# Mutations at the interface of a nanobody and an archaeal CBS domain protein

The starting design is a 125-residue nanobody (VHH) modelled against a CBS domain-containing protein from a Candidatus Woesearchaeota archaeon. All structures and binding effects described here come from computation, and none from experiment.

Target sequence: MPFNDRMHVWPASGVPRMKTGISVSEAMTKHPITVPPGTNLQTCAQVMLDHHVGSLLVKDGPGVVGIITEQDIVRKAVIKDMVASKTDVDDIMAMDLKVVSPKQDVADAIKLMRDQNIRHLPVVDERGQFTGLITAKDILRIQPELFKLLAEKIEKRK

Starting nanobody: EVQLVESGGGLVQPGGSLRLSCAASGFTINRYTLAWFRQAPGKEREGVSGIFLIFGSTYYADSVKGRFTISSDNAKNTVYLQMNSLRPEDTAVYYCARPRRIVDDVDSPESYDYWGKGTLVTVSS

Here is the predicted structure of the unmutated complex.
Amino acid sequence: MPFNDRMHVWPASGVPRMKTGISVSEAMTKHPITVPPGTNLQTCAQVMLDHHVGSLLVKDGPGVVGIITEQDIVRKAVIKDMVASKTDVDDIMAMDLKVVSPKQDVADAIKLMRDQNIRHLPVVDERGQFTGLITAKDILRIQPELFKLLAEKIEKRK
Amino acid sequence: EVQLVESGGGLVQPGGSLRLSCAASGFTINRYTLAWFRQAPGKEREGVSGIFLIFGSTYYADSVKGRFTISSDNAKNTVYLQMNSLRPEDTAVYYCARPRRIVDDVDSPESYDYWGKGTLVTVSS
């Protein structure tokens, strides 16, 4: 309801709410690839390669404690000349996780990805329980037109 | 550093009311699940109620639905548990808890890494 069809000239506040008719639960990856804390970056990279994913969840028992992406490895470890086999995922993973609800429209997830310059969102229910992961790749698969909006905002934030 | 401090416990007659407070420091409550657990003598810790402030949603154990209300005051970084129509079986130490992150099971005590020291509620004649 707090929407403004002039989003290209305004901050996120007042931007019109876009609806795709597709829920986050319909688009999300229900069983994303995970690694435990203490996994080194070399192993993280190998798991990403083997499973053809650009990100991993870091899980400590029942808890989702972080996300690690290929971009994080480059920007936070490689650029600092860190030894991948001796660097734990815990040292560079993203821990301030933004979340979306499975009931939300995919457009809400796209908006959050653009606003926060992120490509991966944990999906949690109304009690805060983990139900899945929605990614920019998931959005591209289901509706490529929406991916164009995500790409424009990310580039402008650079 | 994360701290949770409960208060508001005491002795009350059956049918009475108490309001518990959980004052949080070291983090802002609006990004986390905060939950109340209780432990009666000789029993295991059980979930009572929780609030997930990102979505503004609440949940309750079946045994307390309609009698207990969880709420928050984000300006005071505090969560409350209003307990009405109290019964002798509500006698327990009440704990406020927060998980480290998003978890698979909000009802399991193992999901929670931060706990207050508890506040005793006694319901008796």
């Amino acid at each position: 309801m707090p929407f403004n069809d002039r989003m290209h000239v305004w901050p996120a506040s007042g931007v019109p709410r876009m609806k795709t008719g597709i829920s986050v639960s319909e688009a999300m990856t229900k069983h994303p690839i995970t690694v435990p804390p203490g996994t080194n970056l070399q192993t993280c990279a190998q798991v990403m390669l083997d499973h053809h994913v650009g990100s991993l969840l870091v899980k400590d028992g029942p808890g989702v404690v972080g996300i690690i992406t290929e971009q994080d490895i480059v920007r936070k470890a490689v650029i600092k000349d860190m030894v991948a086999s001796k660097t734990d995922v815990d040292d560079i993973m993203a821990m301030d996780l933004k979340v979306v609800s499975p009931k939300q429209d995919v457009a809400d997830a796209i908006k959050l990805m653009r606003d926060q310059n992120i490509r991966h969102l944990p999906v949690v229910d109304e009690r805060g329980q983990f139900t899945g992961l929605i990614t920019a790749k998931d959005i591209l698969r289901i509706q490529p037109e929406l991916f164009k909006l995500l790409a424009e905002k990310i580039e402008k934030r650079k | 550093e994360v701290q949770l401090v409960e208060s508001g416990g005491g002795l009350v007659q059956p049918g009475g009311s108490l309001r518990l407070s959980c004052a949080a420091s070291g983090f802002t409550i609006n990004r986390y699940t905060l939950a109340w657990f209780r432990q009666a003598p000789g029993k295991e810790r059980e979930g009572v109620s929780g609030i997930f402030l990102i979505f503004g949603s609440t949940y309750y154990a079946d045994s307390v639905k309609g009698r207990f209300t969880i709420s928050s005051d984000n300006a005071k970084n505090t969560v409350y548990l209003q307990m009405n129509s109290l019964r002798p079986e509500d006698t327990a130490v009440y704990y406020c808890a927060r998980p480290r992150r998003i978890v698979d099971d909000v009802d399991s005590p193992e999901s929670y890494d931060y706990w207050g020291k508890g506040t005793l509620v006694t319901v008796s004649s």

Numbering is sequential along each chain rather than by an antibody scheme. The nanobody's CDR3 forms backbone hydrogen bonds with target Val64 and Phe130, and salt bridges with target Lys59, Asp60 and Arg127. CDR2 rests against the target's Val99 to Ser101 loop and Val124 to Gly128 stretch, while CDR1 reaches target Asp96 and Arg127.

All mutations are in the nanobody. Each candidate is made from and compared with the reference, the best design so far, which is initially the starting design.

## 1. p.Asp104Asn

The mutation p.Asp104Asn greatly reduces predicted binding. In the reference, CDR3 Asp104 forms a salt bridge with target Lys59 and contacts target Pro62 through packing and a backbone hydrogen bond. The candidate cannot be docked reliably. Asparagine is similar in shape but neutral, which suggests that the charge matters.

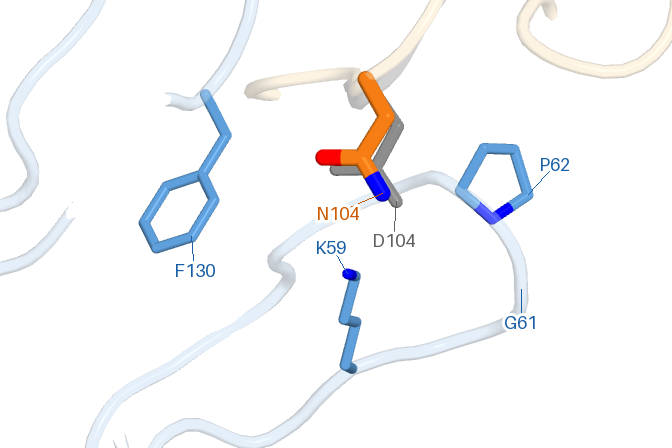
Close-up of p.Asp104Asn, with the old side chain gray, the new one orange, and target Lys59, Pro62 and Phe130 blue. Each close-up shows one of several predicted models, with close polar atoms joined by dashes; the description keeps to bonds found in a majority of the models.

## 2. p.Thr33Val

With p.Thr33Val, predicted binding is essentially unchanged. CDR1 Thr33 hydrogen-bonds to the backbone of target Arg127, whereas valine, lacking the hydroxyl, packs against target Gly128. Nanobody Arg101 also loses its packing on target Val64. The polar and nonpolar contacts appear roughly interchangeable, and the reference stays.

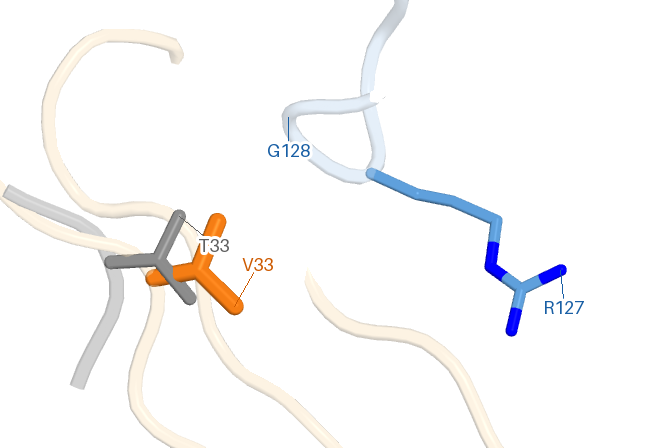
Close-up of p.Thr33Val with target Arg127 and Gly128.

## 3. p.Phe52Tyr, p.Val103His, p.Asp104Met and p.Asp107Glu

Together, p.Phe52Tyr, p.Val103His, p.Asp104Met and p.Asp107Glu reduce predicted binding sharply. In the reference, CDR2 Phe52 lies against target Val124 and Glu126 to Gly128. In CDR3, Val103 pairs its backbone with target Phe130, while Asp104 and Asp107 bridge to target Lys59 and Arg127, respectively. No dependable binding mode emerges. Losing the acid at 104 could suffice, as in candidate 1, but the effects cannot be separated.

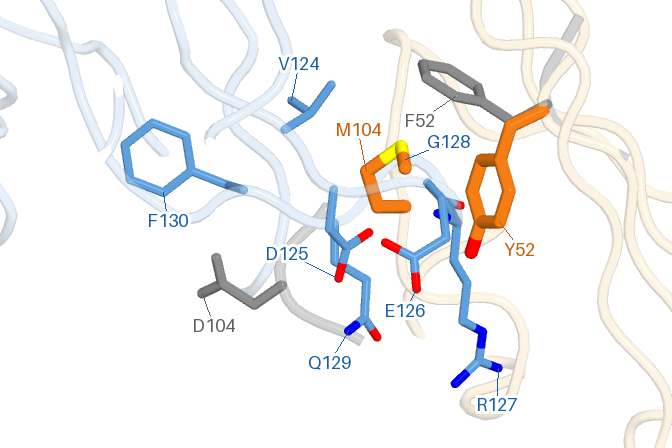
Close-up of p.Asp104Met and p.Phe52Tyr, laid onto the earlier design's pose, with target Val124 to Phe130.

## 4. p.Arg100His and p.Arg101Gly

Combining p.Arg100His and p.Arg101Gly in CDR3 greatly improves predicted binding. Arg100 forms a salt bridge with target Asp60; histidine instead packs against target Val65. Arg101 lies on target Val64, Val65 and Met95 and hydrogen-bonds to the Met95 backbone, whereas glycine only grazes the valines. Nanobody Asp104 also stops packing on target Pro62.

These mostly lost contacts do not explain the gain. Removing long, charged side chains from beside a nonpolar strand may ease the fit, though neither mutation is tested alone. This candidate becomes the reference.

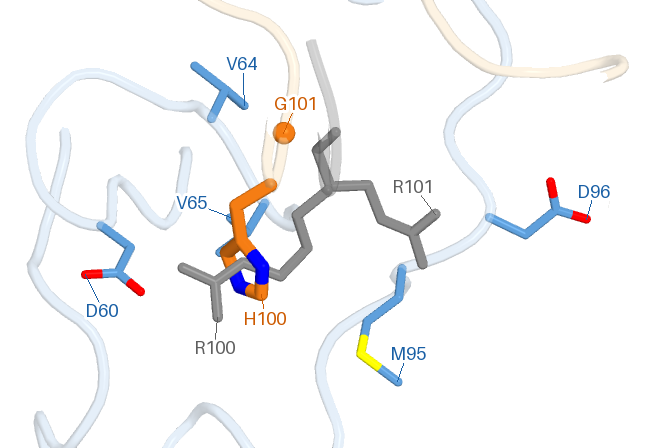
Close-up of p.Arg101Gly and p.Arg100His with target Asp60, Val64, Val65, Met95 and Asp96.

## 5. p.Arg31Trp and p.Ile102Leu

Predicted binding is strongly reduced by p.Arg31Trp with p.Ile102Leu. CDR1 Arg31 forms a salt bridge with target Asp96, despite the nearby like charge of target Lys98. CDR3 Ile102 bonds to the backbone of target Val64 and packs against target Val124 and Phe130. The candidate's placement is uncertain. Tryptophan cannot form the salt bridge and leucine branches differently, so either could contribute.

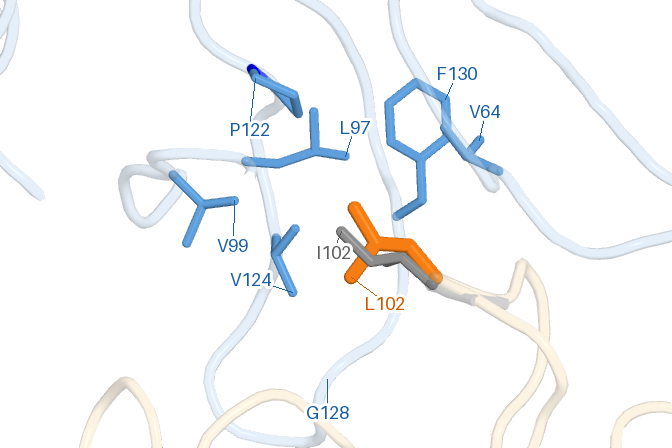
Close-up of p.Ile102Leu with target Val64, Leu97, Pro122, Val124 and Phe130.

## 6. p.Ile102Thr, p.Asp104Lys, p.Asp105Phe and p.Val106Glu

The CDR3 mutations p.Ile102Thr, p.Asp104Lys, p.Asp105Phe and p.Val106Glu leave predicted binding much reduced. No trustworthy complex is obtained. Threonine adds polarity where Ile102 meets target Val124 and Phe130, and lysine reverses the charge facing target Lys59. Asp105 only brushes target Gln129, while Val106 packs against target Arg127 and Gln129. The first two mutations are plausible liabilities, but neither is isolated.

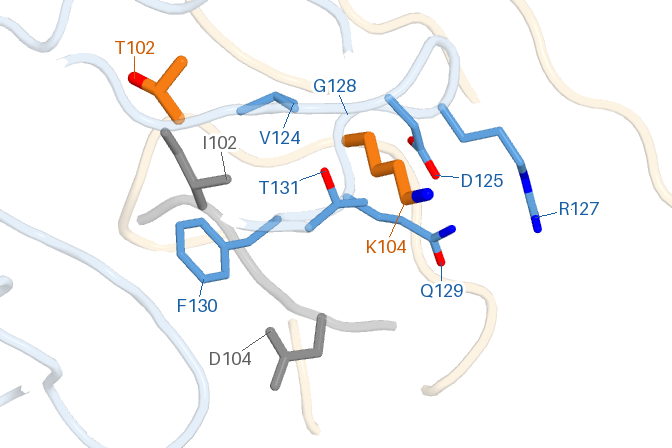
Close-up of p.Ile102Thr and p.Asp104Lys, laid onto the earlier design's pose, with target Val124, Asp125 and Arg127 to Thr131.

## 7. p.Phe52Asn

In CDR2, p.Phe52Asn reduces predicted binding by a wide margin. The phenylalanine ring covers target Val124, Arg127 and Gly128. Asparagine keeps only the Gly128 packing and adds a hydrogen bond to the backbone of target Asp125, from which nanobody Phe55 loses its packing. The new bond apparently cannot replace a broad nonpolar surface.

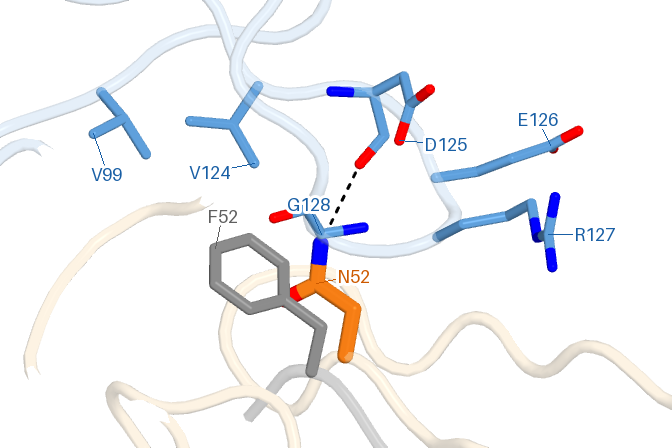
Close-up of p.Phe52Asn with target Val99 and Val124 to Gly128.

## 8. p.Phe52Gly

A large reduction in predicted binding follows p.Phe52Gly. The ring's packing on target Val124, Arg127 and Gly128 gives way to marginal contact with target Glu126 and Arg127. Nanobody Phe55 again loses target Asp125, suggesting that Phe52 also supports neighboring CDR2 contacts.

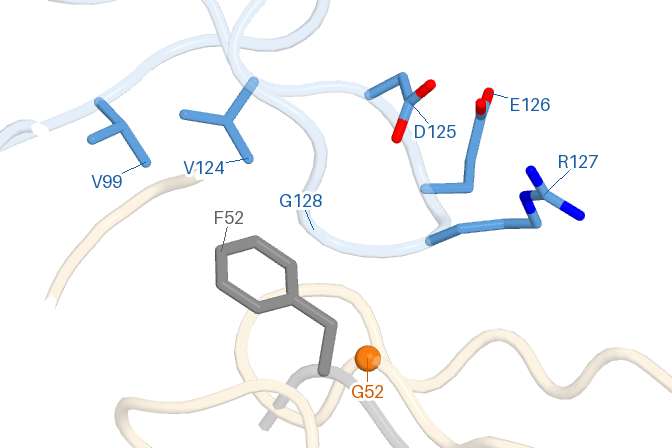
Close-up of p.Phe52Gly with target Val99 and Val124 to Gly128.

## 9. p.Val103Gly

Under p.Val103Gly, predicted binding is greatly reduced. CDR3 Val103 pairs its backbone with target Phe130. Glycine could in principle do likewise, yet the candidate has no well-defined position on the target. Valine favors an extended backbone, so the more flexible glycine may leave this segment poorly organized for pairing.

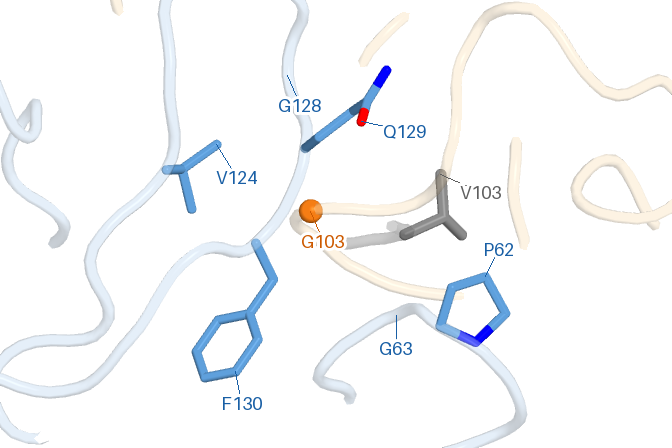
Close-up of p.Val103Gly with target Pro62, Gly63, Val124 and Gly128 to Phe130.

## 10. p.Phe52Met

The mutation p.Phe52Met reduces predicted binding heavily. With a flexible chain replacing the CDR2 ring over target Val124, Arg127 and Gly128, the complex cannot be modelled with confidence. Hydrophobicity alone seems insufficient. Taken with asparagine and glycine, this result points to a need for phenylalanine's flat, rigid shape.

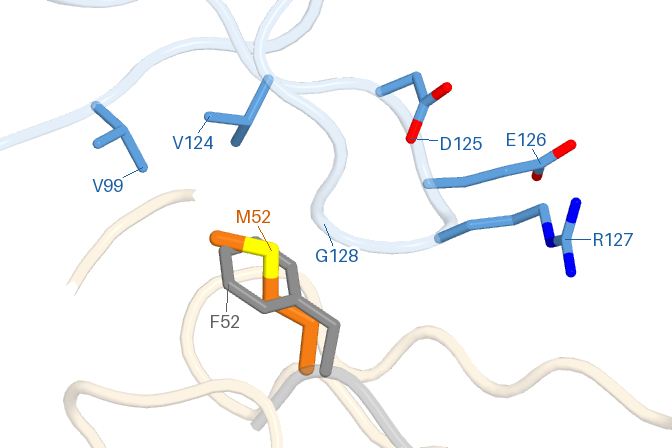
Close-up of p.Phe52Met with target Val99 and Val124 to Gly128.

## 11. p.Ser57Arg

Predicted binding is reduced with p.Ser57Arg. CDR2 Ser57 packs against target Glu126 and hydrogen-bonds to its backbone. Arginine keeps the packing but exchanges that bond for a salt bridge with Glu126, while nanobody His100 gains a hydrogen bond to target Asp60. A charge pair on a long, mobile side chain may be worth less here than a short hydroxyl-to-backbone bond.

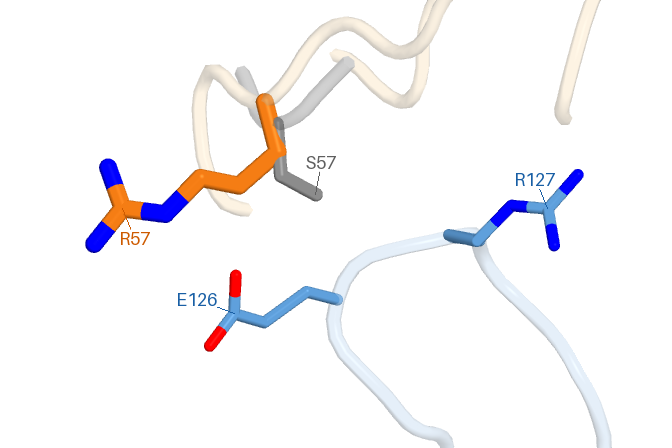
Close-up of p.Ser57Arg with target Glu126 and Arg127.

## 12. p.Phe55Tyr, p.Val103Ile, p.Asp104Lys and p.Ser111Asn

Introducing p.Phe55Tyr, p.Val103Ile, p.Asp104Lys and p.Ser111Asn reduces predicted binding severely. In CDR2, Tyr55 retains phenylalanine's packing and adds hydrogen bonds to the backbones of target Val100, Ser101 and Val124. In CDR3, Ile103 keeps the pairing with target Phe130, and both Ile103 and Asn111 now pack against target Pro62. Lys104 rests on Phe130, but the salt bridge with target Lys59 is gone.

The charge reversal may outweigh the added contacts, consistent with candidate 1, although no mutation is isolated here.

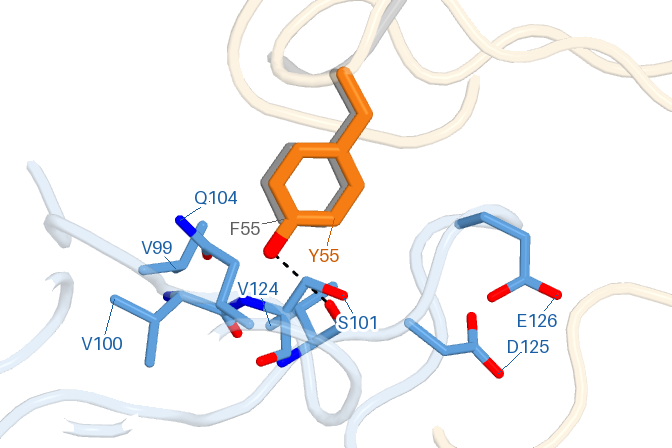
Close-up of p.Phe55Tyr with target Val99 to Ser101, Gln104 and Val124 to Glu126.

## 13. p.Ser57Thr

Predicted binding is improved with p.Ser57Thr. Like serine, this CDR2 threonine packs against target Glu126 and hydrogen-bonds to its backbone. Elsewhere, nanobody Val103 gains packing on target Pro62, and His100 bonds to target Asp60. The latter bond also appears with Arg57, so it is unlikely to explain the gain alone. Threonine's branching may steady the hydroxyl that arginine lacks. This candidate becomes the reference.

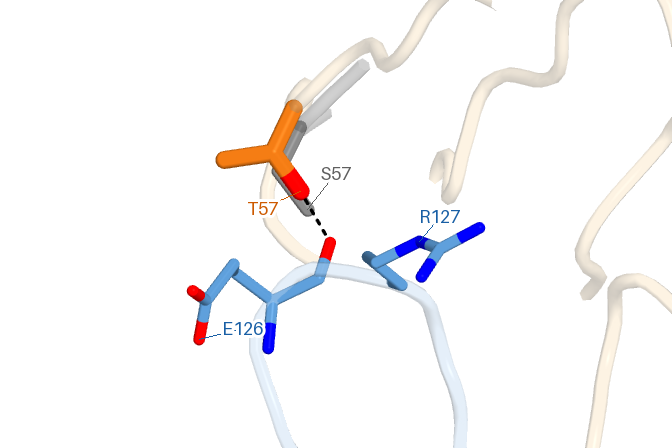
Close-up of p.Ser57Thr with target Glu126 and Arg127.

## 14. p.Thr33Val, p.Leu34Met, p.Asp104Glu and p.Val106Thr

The set p.Thr33Val, p.Leu34Met, p.Asp104Glu and p.Val106Thr improves predicted binding. In CDR1, Val33 again trades the bond to target Arg127 for packing on target Gly128, and neither residue at 34 makes steady target contact. In CDR3, Glu104 preserves the salt bridge with target Lys59 and also reaches target Phe130. Thr106 gives up valine's packing on Arg127 but keeps its contacts with target Gln129 and adds a further hydrogen bond there.

The CDR3 mutations are plausible contributors, though the credit cannot be divided. All four carry forward into the new reference.

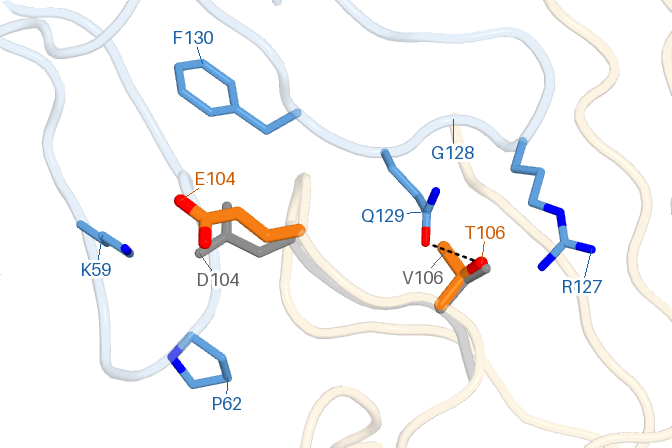
Close-up of p.Val106Thr and p.Asp104Glu with target Lys59, Pro62 and Arg127 to Phe130.

## 15. p.Tyr59Phe and p.Asp105Glu

The pair p.Tyr59Phe and p.Asp105Glu leaves predicted binding about the same. Either ring at CDR2 position 59 lies against target Arg127, and either acid at CDR3 position 105 only skims target Gln129. Nanobody Thr106 gains a bond to the Arg127 backbone as Phe52 loses its packing on that residue. The tyrosine hydroxyl appears dispensable, and the reference is retained.

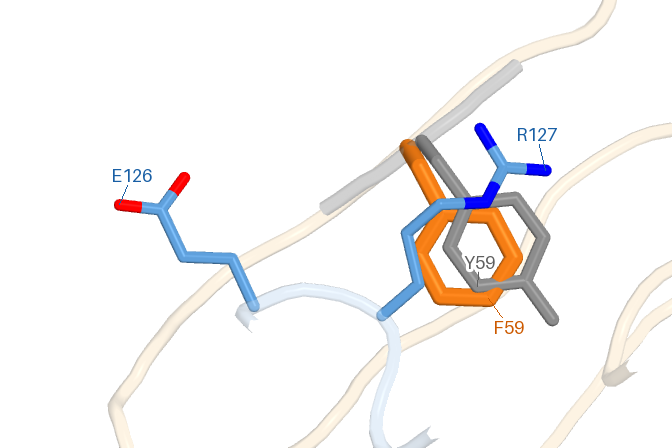
Close-up of p.Tyr59Phe with target Glu126 and Arg127.

## 16. p.Gly101Tyr and p.Ile102Leu

With p.Gly101Tyr and p.Ile102Leu in CDR3, predicted binding is reduced. Where glycine makes little contact, tyrosine packs against target Val64, Val65 and Met95 and bonds to the backbone of target Leu97. Leu102 keeps isoleucine's contacts and adds packing on target Val64 and Pro122. Nanobody Glu104 and Glu110 gain contacts with target Pro62, but Val103 loses its own, and His100 loses target Asp60. Bulk at 101 or altered branching at 102 may shift the loop unfavorably.

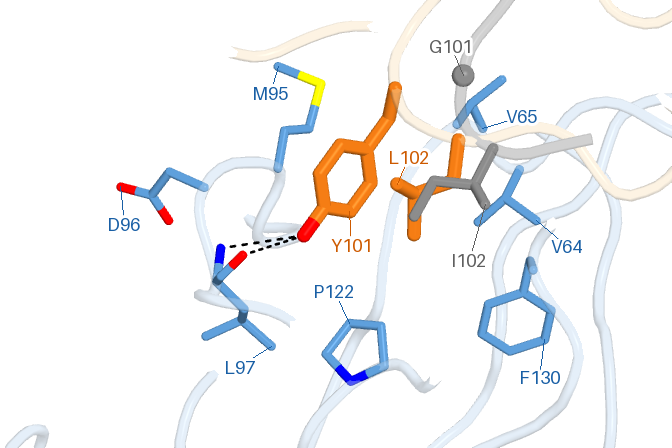
Close-up of p.Ile102Leu and p.Gly101Tyr with target Val64, Val65, Met95 to Leu97, Pro122 and Phe130.

## The final design and what the target favors

Candidate 14 is the best overall, with a confidently modelled interface and predicted binding greatly improved over the start. It carries p.Thr33Val, p.Leu34Met, p.Ser57Thr, p.Arg100His, p.Arg101Gly, p.Asp104Glu and p.Val106Thr.

Final nanobody: EVQLVESGGGLVQPGGSLRLSCAASGFTINRYVMAWFRQAPGKEREGVSGIFLIFGTTYYADSVKGRFTISSDNAKNTVYLQMNSLRPEDTAVYYCARPHGIVEDTDSPESYDYWGKGTLVTVSS

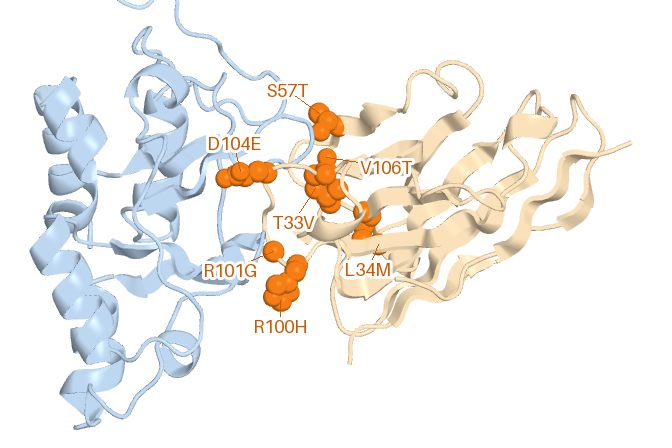
The whole final complex, with the target pale blue, the nanobody pale orange, and side chains that differ from the start as orange spheres.

The predictions favor a nanobody with phenylalanine at 52 over target Val124, Arg127 and Gly128, valine at 103 pairing with target Phe130, and an acid at 104 facing target Lys59. At 57 they favor a small hydroxyl-bearing residue, preferably threonine, against the backbone of target Glu126. His100 and Gly101 are favored as a pair beside target Asp60 to Val65.

The nanobody's nonpolar Ile102 and Phe55, its polar Thr106, and the salt bridges from Arg31 and Asp107 complete the main interface, though none is tested alone. Positions 33, 59 and 105 appear tolerant of conservative mutations.

The predictions argue against small, polar or flexible replacements for Phe52, glycine at 103, arginine at 57, and a neutral or positive residue at 104. Additional contacts do not reliably improve predicted binding, so preserving shape, backbone pairing and the charge opposite target Lys59 appears to matter more.